The target is a bacterial BrnT family toxin.

Target sequence: MLEFEWDDEKAASNLTKHGVAFADAKRLFDDIHALHYSDRSMDYEEERFIGIGIVNGLVLTVVYTERGDRIRLISARKATRHEQKAYDQARQD

Starting nanobody, numbered sequentially along the chain: QLQLVESGGGLVQAGGSMRLSCAASRNVYDGYIGWHRQAPGKQRELVAKIFGRIKSAADSVKGRFTISRDNTKNTVYLQMNSLKVEDTAVYYCAAYRGPGLPQYWGQGTQVTVSS

A model of the two together, with the target as the first chain:
Amino acid sequence: MLEFEWDDEKAASNLTKHGVAFADAKRLFDDIHALHYSDRSMDYEEERFIGIGIVNGLVLTVVYTERGDRIRLISARKATRHEQKAYDQARQD
Amino acid sequence: QLQLVESGGGLVQAGGSMRLSCAASRNVYDGYIGWHRQAPGKQRELVAKIFGRIKSAADSVKGRFTISRDNTKNTVYLQMNSLKVEDTAVYYCAAYRGPGLPQYWGQGTQVTVSS
Repeated sequence: MLEFEWDDEKAASNLTKHGVAFADAKRLFDDIHALHYSDRSMDYEEERFIGIGIVNGLVLTVVYTERGDRIRLISARKATRHEQKAYDQARQD
Repeated sequence: QLQLVESGGGLVQAGGSMRLSCAASRNVYDGYIGWHRQAPGKQRELVAKIFGRIKSAADSVKGRFTISRDNTKNTVYLQMNSLKVEDTAVYYCAAYRGPGLPQYWGQGTQVTVSS
């Protein structure tokens, strides 16, 4: 069973900015069709990962990292049109 | 270029067990590896996938199939227990490495479950 953590201030700011609660966003990890891959951005200090998956009928994009045996949520938002398309295509494949 | 090779398929009696292997030609840890299957006349379906500590399995195989990987060998396994005739299919492994990169597929291995 996956265990989750996050910074409470980041969770509150994420809810204000994106309308997505981290407590809801963690349910993305129950979606077998969710896409997961390494974020290849220029952040070198800690490897970050991208999850694209469905929660309550809405496709979300979650940025996360691994901390020991826990998943640390960093941000969560609605998927962009391109991310939605990638999710839909991979689900059909 | 990434290559995926499945092995371990064959004929097995219902109720039996079988382990499939997916050997990757290089490190694929920056994306997920999934097992898919396609039964005759049916659409291909995702069966299980693994990315780091995240493991998922389709409802139809939960409790019977377990996905795992050996971090030292670039190999992902599908342990299939309590096999049923409806598990008969060609099983493929696939690697998804993110937007803008091609999805890679193995050539498949046949699993046949006899009653």

All structures and binding outcomes here are computed predictions, and none comes from an assay.

The first mutant, Y96V/P99M, changes the binder's CDR3 loop, where Tyr96 rests against target Leu35 and Tyr37, and Pro99 against that same tyrosine. It is predicted to bind more loosely than the starting design, which remains the running best. Val96 has no steady partner, while Met99 reaches target Leu35, Tyr37 and Ala86. The binder's backbone hydrogen bonds to target Ser38 and Arg40 disappear. Valine may be too short to stand in for the ring, though either replacement could be responsible.

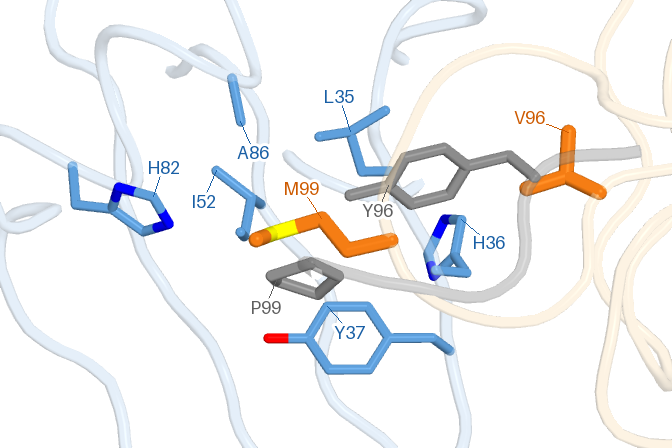
Y96V/P99M near target Leu35, Tyr37 and Ala86, with old side chains gray, new ones orange and target residues blue. In every panel, a dashed line is a polar contact in that particular model; only those that persist from model to model count as bonds in the text.

A57L/Y96T replaces binder Tyr96 again, along with CDR2's Ala57, which only grazes target Ile32. Binding is predicted to be impaired. Leu57 gains no more contact than alanine had, Thr96 loses hold of target Leu35 and Tyr37, and the same backbone bonds are lost. Threonine is short and branched like valine, which suggests a shared problem at position 96.

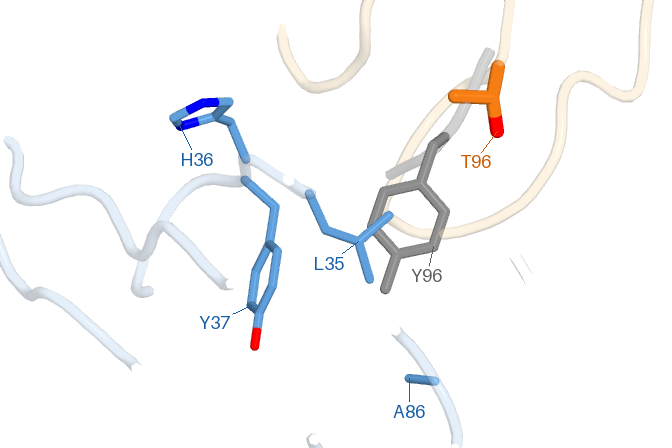
Y96T beside target Leu35, His36, Tyr37 and Ala86.

Y96L changes only the binder tyrosine that lies on target Leu35 and Tyr37. The predicted call is that binding is sharply down. No reliable bound arrangement emerges, so there are no new contacts to read. Since leucine is also hydrophobic, this surface probably needs something more particular, such as tyrosine's reach or flat ring.

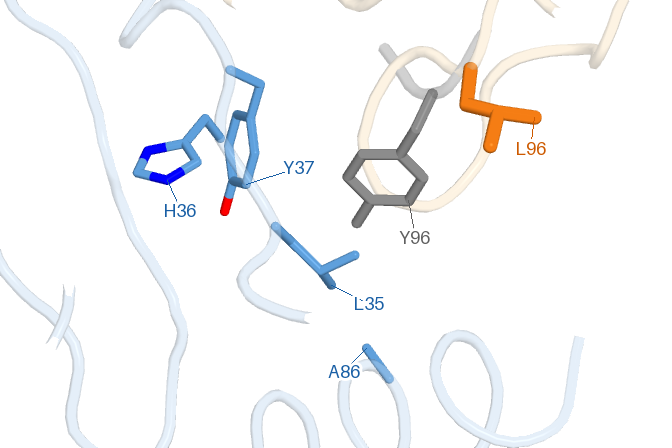
Y96L with target Leu35, His36, Tyr37 and Ala86.

G31M/R97N alters CDR1's Gly31, which brushes target His36 and Tyr37, and CDR3's Arg97, whose backbone hydrogen-bonds to target Arg40. This mutant is expected to bind far less avidly than the running best. It cannot be placed on the target with confidence. Methionine might crowd a spot that suits glycine, but the pair does not separate that effect from the loss of arginine.

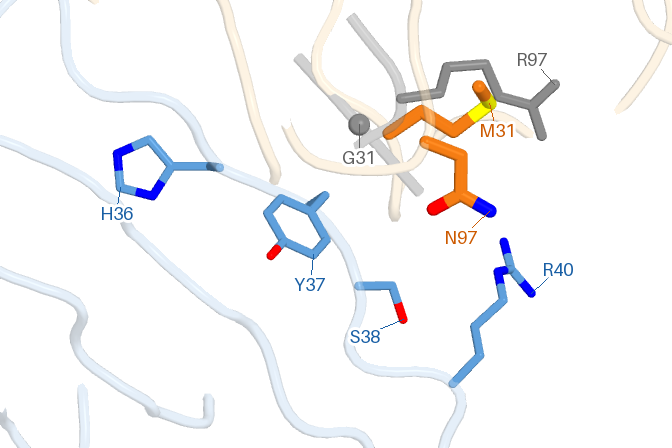
G31M/R97N near target His36, Tyr37, Ser38 and Arg40.

R97N alone removes a positive charge from the binder position next to target Arg40, itself positive. The predicted result is a looser binder than the running best. Asn97 makes no lasting contact, and nearby contacts with target Leu35, Tyr37 and Ser38 are lost. Removing a like charge sounds helpful, but arginine may support the loop's placement. The milder loss here also suggests that G31M added harm in the previous mutant.

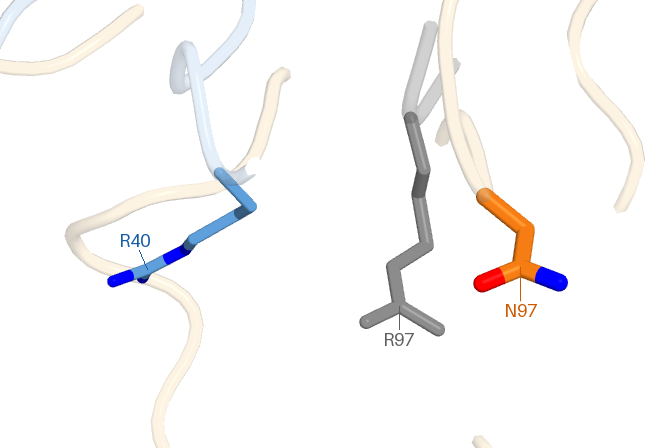
R97N beside target Arg40.

I54S replaces a CDR2 isoleucine nestled against target Phe29 and Tyr64. Predicted binding is severely impaired, and no dependable complex is found. A small, polar serine presumably cannot cover these aromatic side chains as isoleucine does, which points to binder position 54 as a hydrophobic anchor.

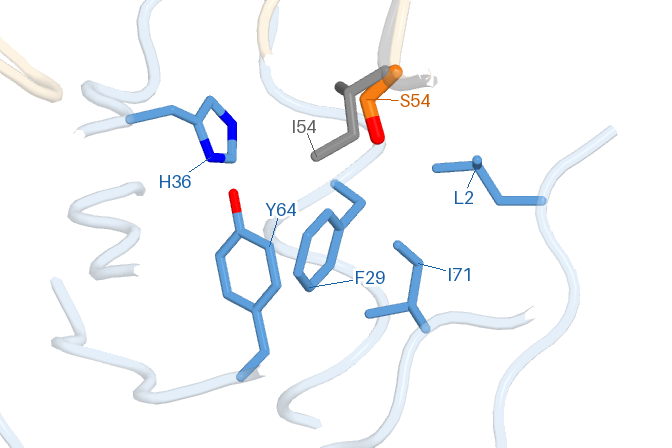
I54S laid onto the earlier design's pose, among target Leu2, Phe29, His36, Tyr64 and Ile71.

D30W/L101D changes binder Asp30, which has a backbone-to-backbone hydrogen bond with target Ser38 and a salt bridge with target Arg40, and binder Leu101, which skims that arginine. The computed call is that binding is far down. The binder's placement becomes uncertain, so contacts cannot explain the result. Trading a small acid for bulky tryptophan is a plausible cost, although Asp101 may contribute.

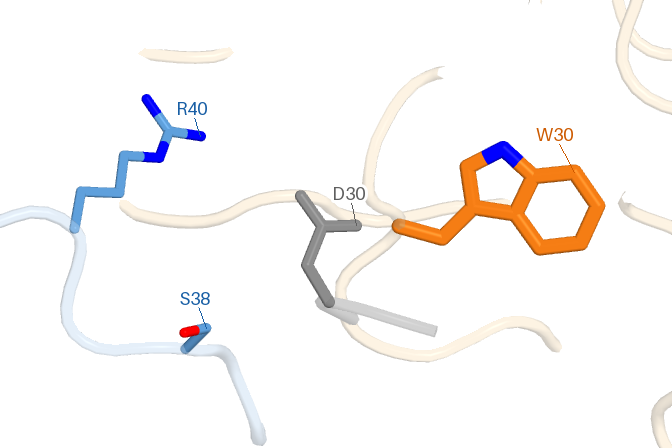
D30W beside target Ser38 and Arg40.

D30N/R97E neutralizes the binder's salt-bridge partner for target Arg40 and reverses the charge of its other neighbor there, binder Arg97. The mutant is predicted to bind less avidly than the running best. Asn30 touches and hydrogen-bonds to target Ser38, but Glu97 merely brushes target Tyr37. The old salt bridge is gone and no new one forms, so an opposite charge placed nearby is apparently not enough.

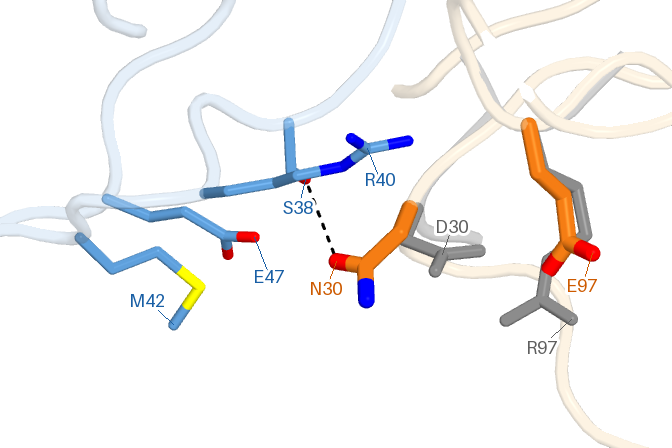
D30N/R97E with target Ser38, Arg40, Met42 and Glu47.

G98P/P99D moves a proline within CDR3, where Gly98 lightly touches target Tyr37 and Arg40, and Pro99 sits on target Tyr37. Modelled binding is looser than in the running best. Pro98 makes only glancing contact, Asp99 makes none that persists, and binder Tyr96 leaves both its partners. Binder Tyr32 gains hydrogen bonds to the target backbone, but these seem not to make up for a reshaped loop.

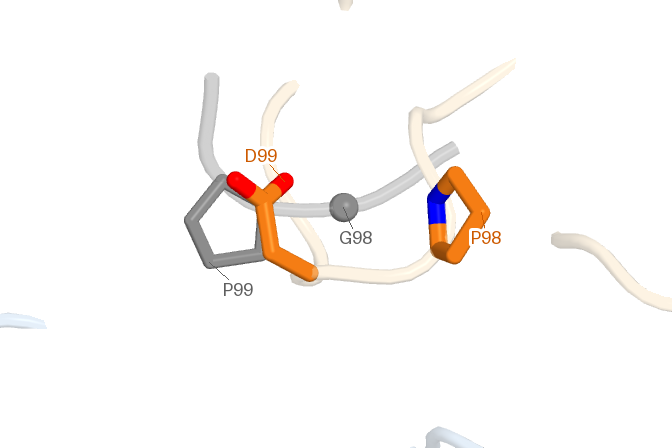
G98P/P99D, with the old binder laid onto the new pose and no target residue near enough to draw.

G52R/R53I changes neighbors in CDR2: Gly52 scarcely meets target Glu66, while Arg53 lies against target Glu66 and Asp69 and forms a salt bridge with the latter. Binding is predicted to be greatly improved, and this mutant becomes the running best. Arg52 forms salt bridges with target Glu47 and Glu66 and leans on target Phe49. Ile53 fits among target Leu2, Glu66, Asp69, Arg70 and Ile71, with a backbone hydrogen bond to Glu66. Binder Ile54 now reaches target Ile71 too.

The pair seems to put the positive charge where it can serve two acids while adding hydrophobic contact next door. Neither replacement can take the credit alone, and both are carried forward.

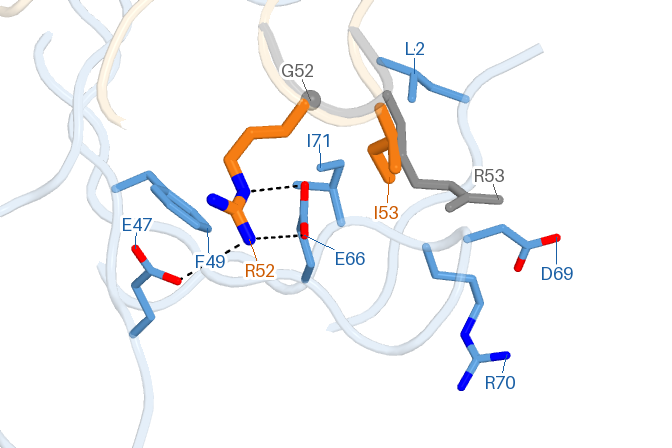
G52R/R53I among target Leu2, Glu47, Phe49, Glu66, Asp69 and Ile71.

I53R/R97N restores arginine where binder Ile53 meets the patch around target Leu2 and Ile71, and again replaces binder Arg97 beside target Arg40. This mutant is predicted to bind far less avidly than the running best. The binder shifts, Arg53 only skims the patch, and Asn97 has no stable contact. R97N was already harmful in the starting design, but the larger drop here suggests that Ile53 matters as well.

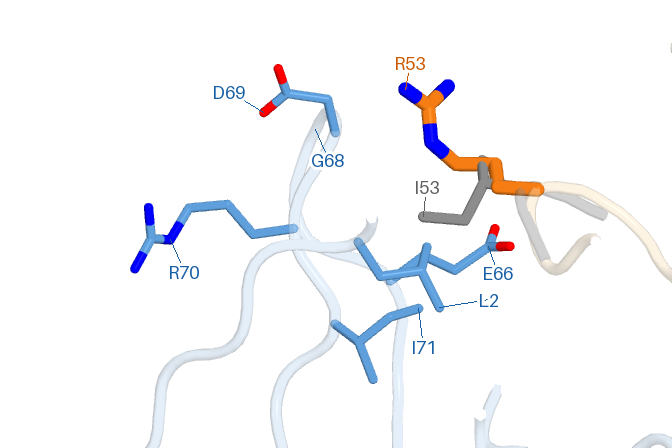
I53R near target Leu2, Glu66, Gly68, Asp69 and Ile71.

D30A trims the binder aspartate that pairs with target Ser38 and Arg40. The binder is computed to be much looser than the running best. Ala30 keeps neither the backbone bond nor the salt bridge, and binder Tyr32 and Tyr96 both come off target Leu35. Alanine has the same backbone groups, so the acidic side chain probably helps position this part of the binder.

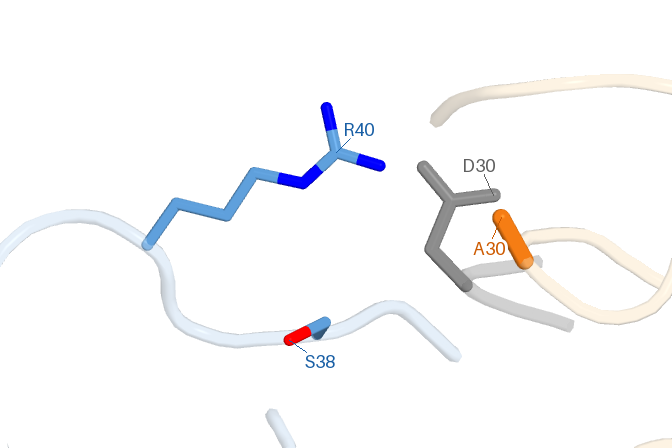
D30A with target Ser38 and Arg40.

K49V replaces a CDR2 lysine that lies along target Ile32 and hydrogen-bonds to the backbone of target Ile32 and Ala34. Modelled binding is impaired. Val49 still touches that isoleucine but makes neither bond, and binder Asp30 loses its links too. Lysine's long chain and terminal amine appear to suit this site by combining nonpolar contact with bonds to backbone carbonyls.

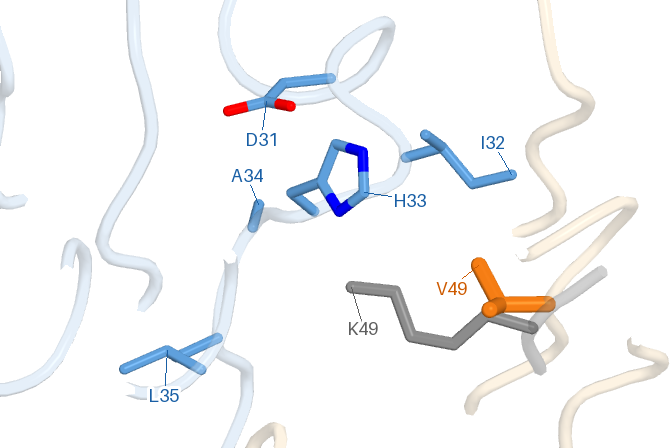
K49V beside target Ile32, His33 and Ala34.

Q103F puts an aromatic ring in place of CDR3's Gln103, which hardly reaches target Asp93. The predicted call is that binding is about flat, and the replacement is not kept. Phe103 settles against target Ala90, but this new contact, probably at the edge of the interface, seems to add little.

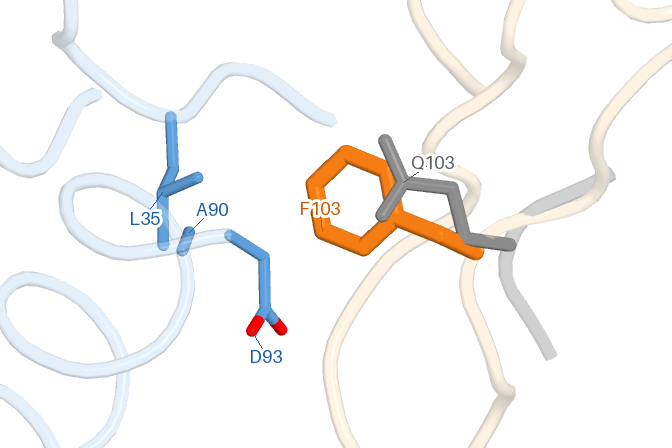
Q103F near target Leu35, Ala90 and Asp93.

D30S/R97K changes both binder residues bonded to target Arg40, keeping the positive charge at position 97. The mutant is expected to bind less avidly than the running best. Neither new residue holds a contact, and binder Tyr96 slips from target Leu35 and Tyr37. Losing the aspartate could account for this, so whether lysine can replace arginine remains open.

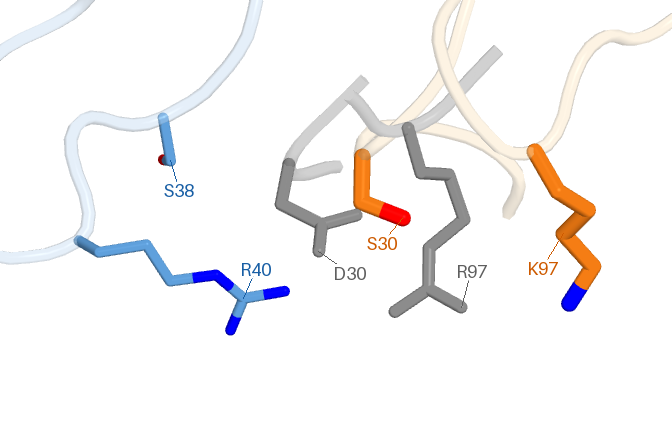
D30S/R97K beside target Ser38 and Arg40.

Y32L replaces a CDR1 tyrosine that, in the running best, rests on target Leu35 and His36. The binder is predicted to be tighter, and it becomes the running best. Leu32 keeps only the contact with target Leu35, and the backbone bonds from binder Asp30 to target Ser38 and from binder Ile53 to target Glu66 drop out. The contacts do not explain the gain, though leucine may simply fit its nonpolar neighbor more comfortably.

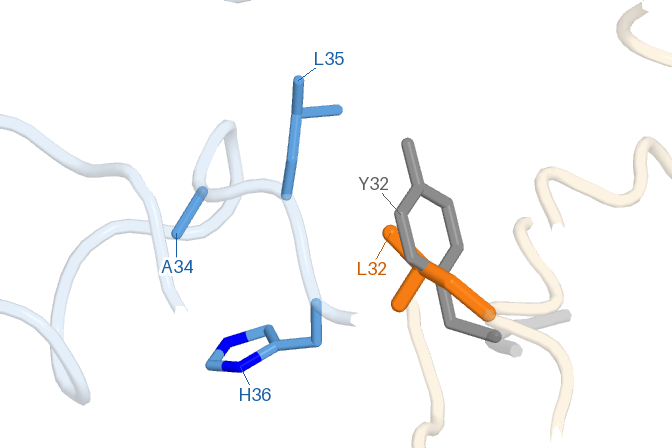
Y32L with target Ala34, Leu35 and His36.

D30F/Y96Q changes binder Asp30, which now only grazes target Ser38, and binder Tyr96, still seated on target Leu35 and Tyr37. Binding is expected to be impaired. Phe30 finds no steady partner and Gln96 just brushes target Leu35, although binder Ile53 regains its backbone bond. The loss fits the earlier preference for tyrosine at position 96, but Phe30 may share the blame.

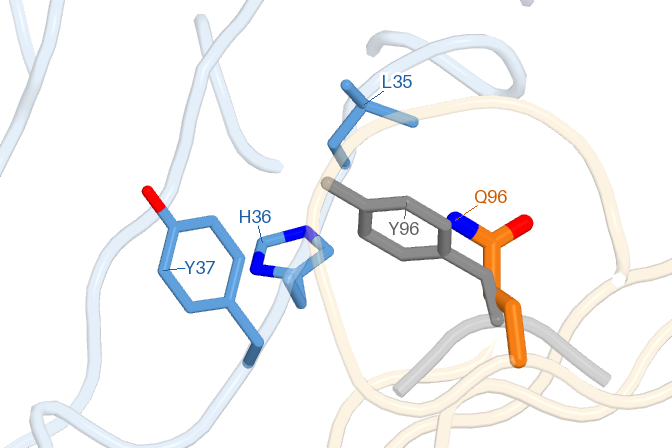
Y96Q beside target Leu35, His36 and Tyr37.

The best design overall is Y32L/G52R/R53I, which has a confidently modelled interface and is predicted to bind far better than the start.

Final sequence: QLQLVESGGGLVQAGGSMRLSCAASRNVYDGLIGWHRQAPGKQRELVAKIFRIIKSAADSVKGRFTISRDNTKNTVYLQMNSLKVEDTAVYYCAAYRGPGLPQYWGQGTQVTVSS

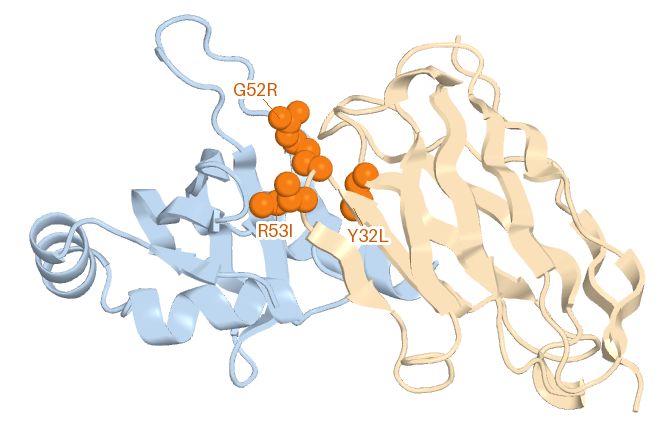
The whole final complex, with the target pale blue, the binder pale orange and the side chains of Y32L/G52R/R53I as orange spheres.

For this target, the predictions favor a CDR2 that sets a positive charge beside hydrophobic side chains. Binder Arg52 pairs with target Glu47 and Glu66, while binder Ile53 and Ile54 cover target Leu2, Phe29, Tyr64 and Ile71. Binder Phe51, never varied, lies on target His36, Tyr37 and Phe49. At binder position 49, a long hydrogen-bond donor such as lysine is favored for reaching the target backbone. Around target Leu35 and Tyr37, the favored binder has leucine at 32, tyrosine at 96 and its original Arg97, Gly98 and Pro99, though the last two were changed only in combinations.

The predictions argue against a small polar residue at binder position 54, a short one at 49, a smaller nonaromatic one at 96 and asparagine at 97. They also favor keeping binder Asp30: like Arg97, it is not a steady contact in the final complex, yet every mutant that replaced it fared worse. Added contacts at the edge appear to offer little, especially when they come at the expense of these central positions.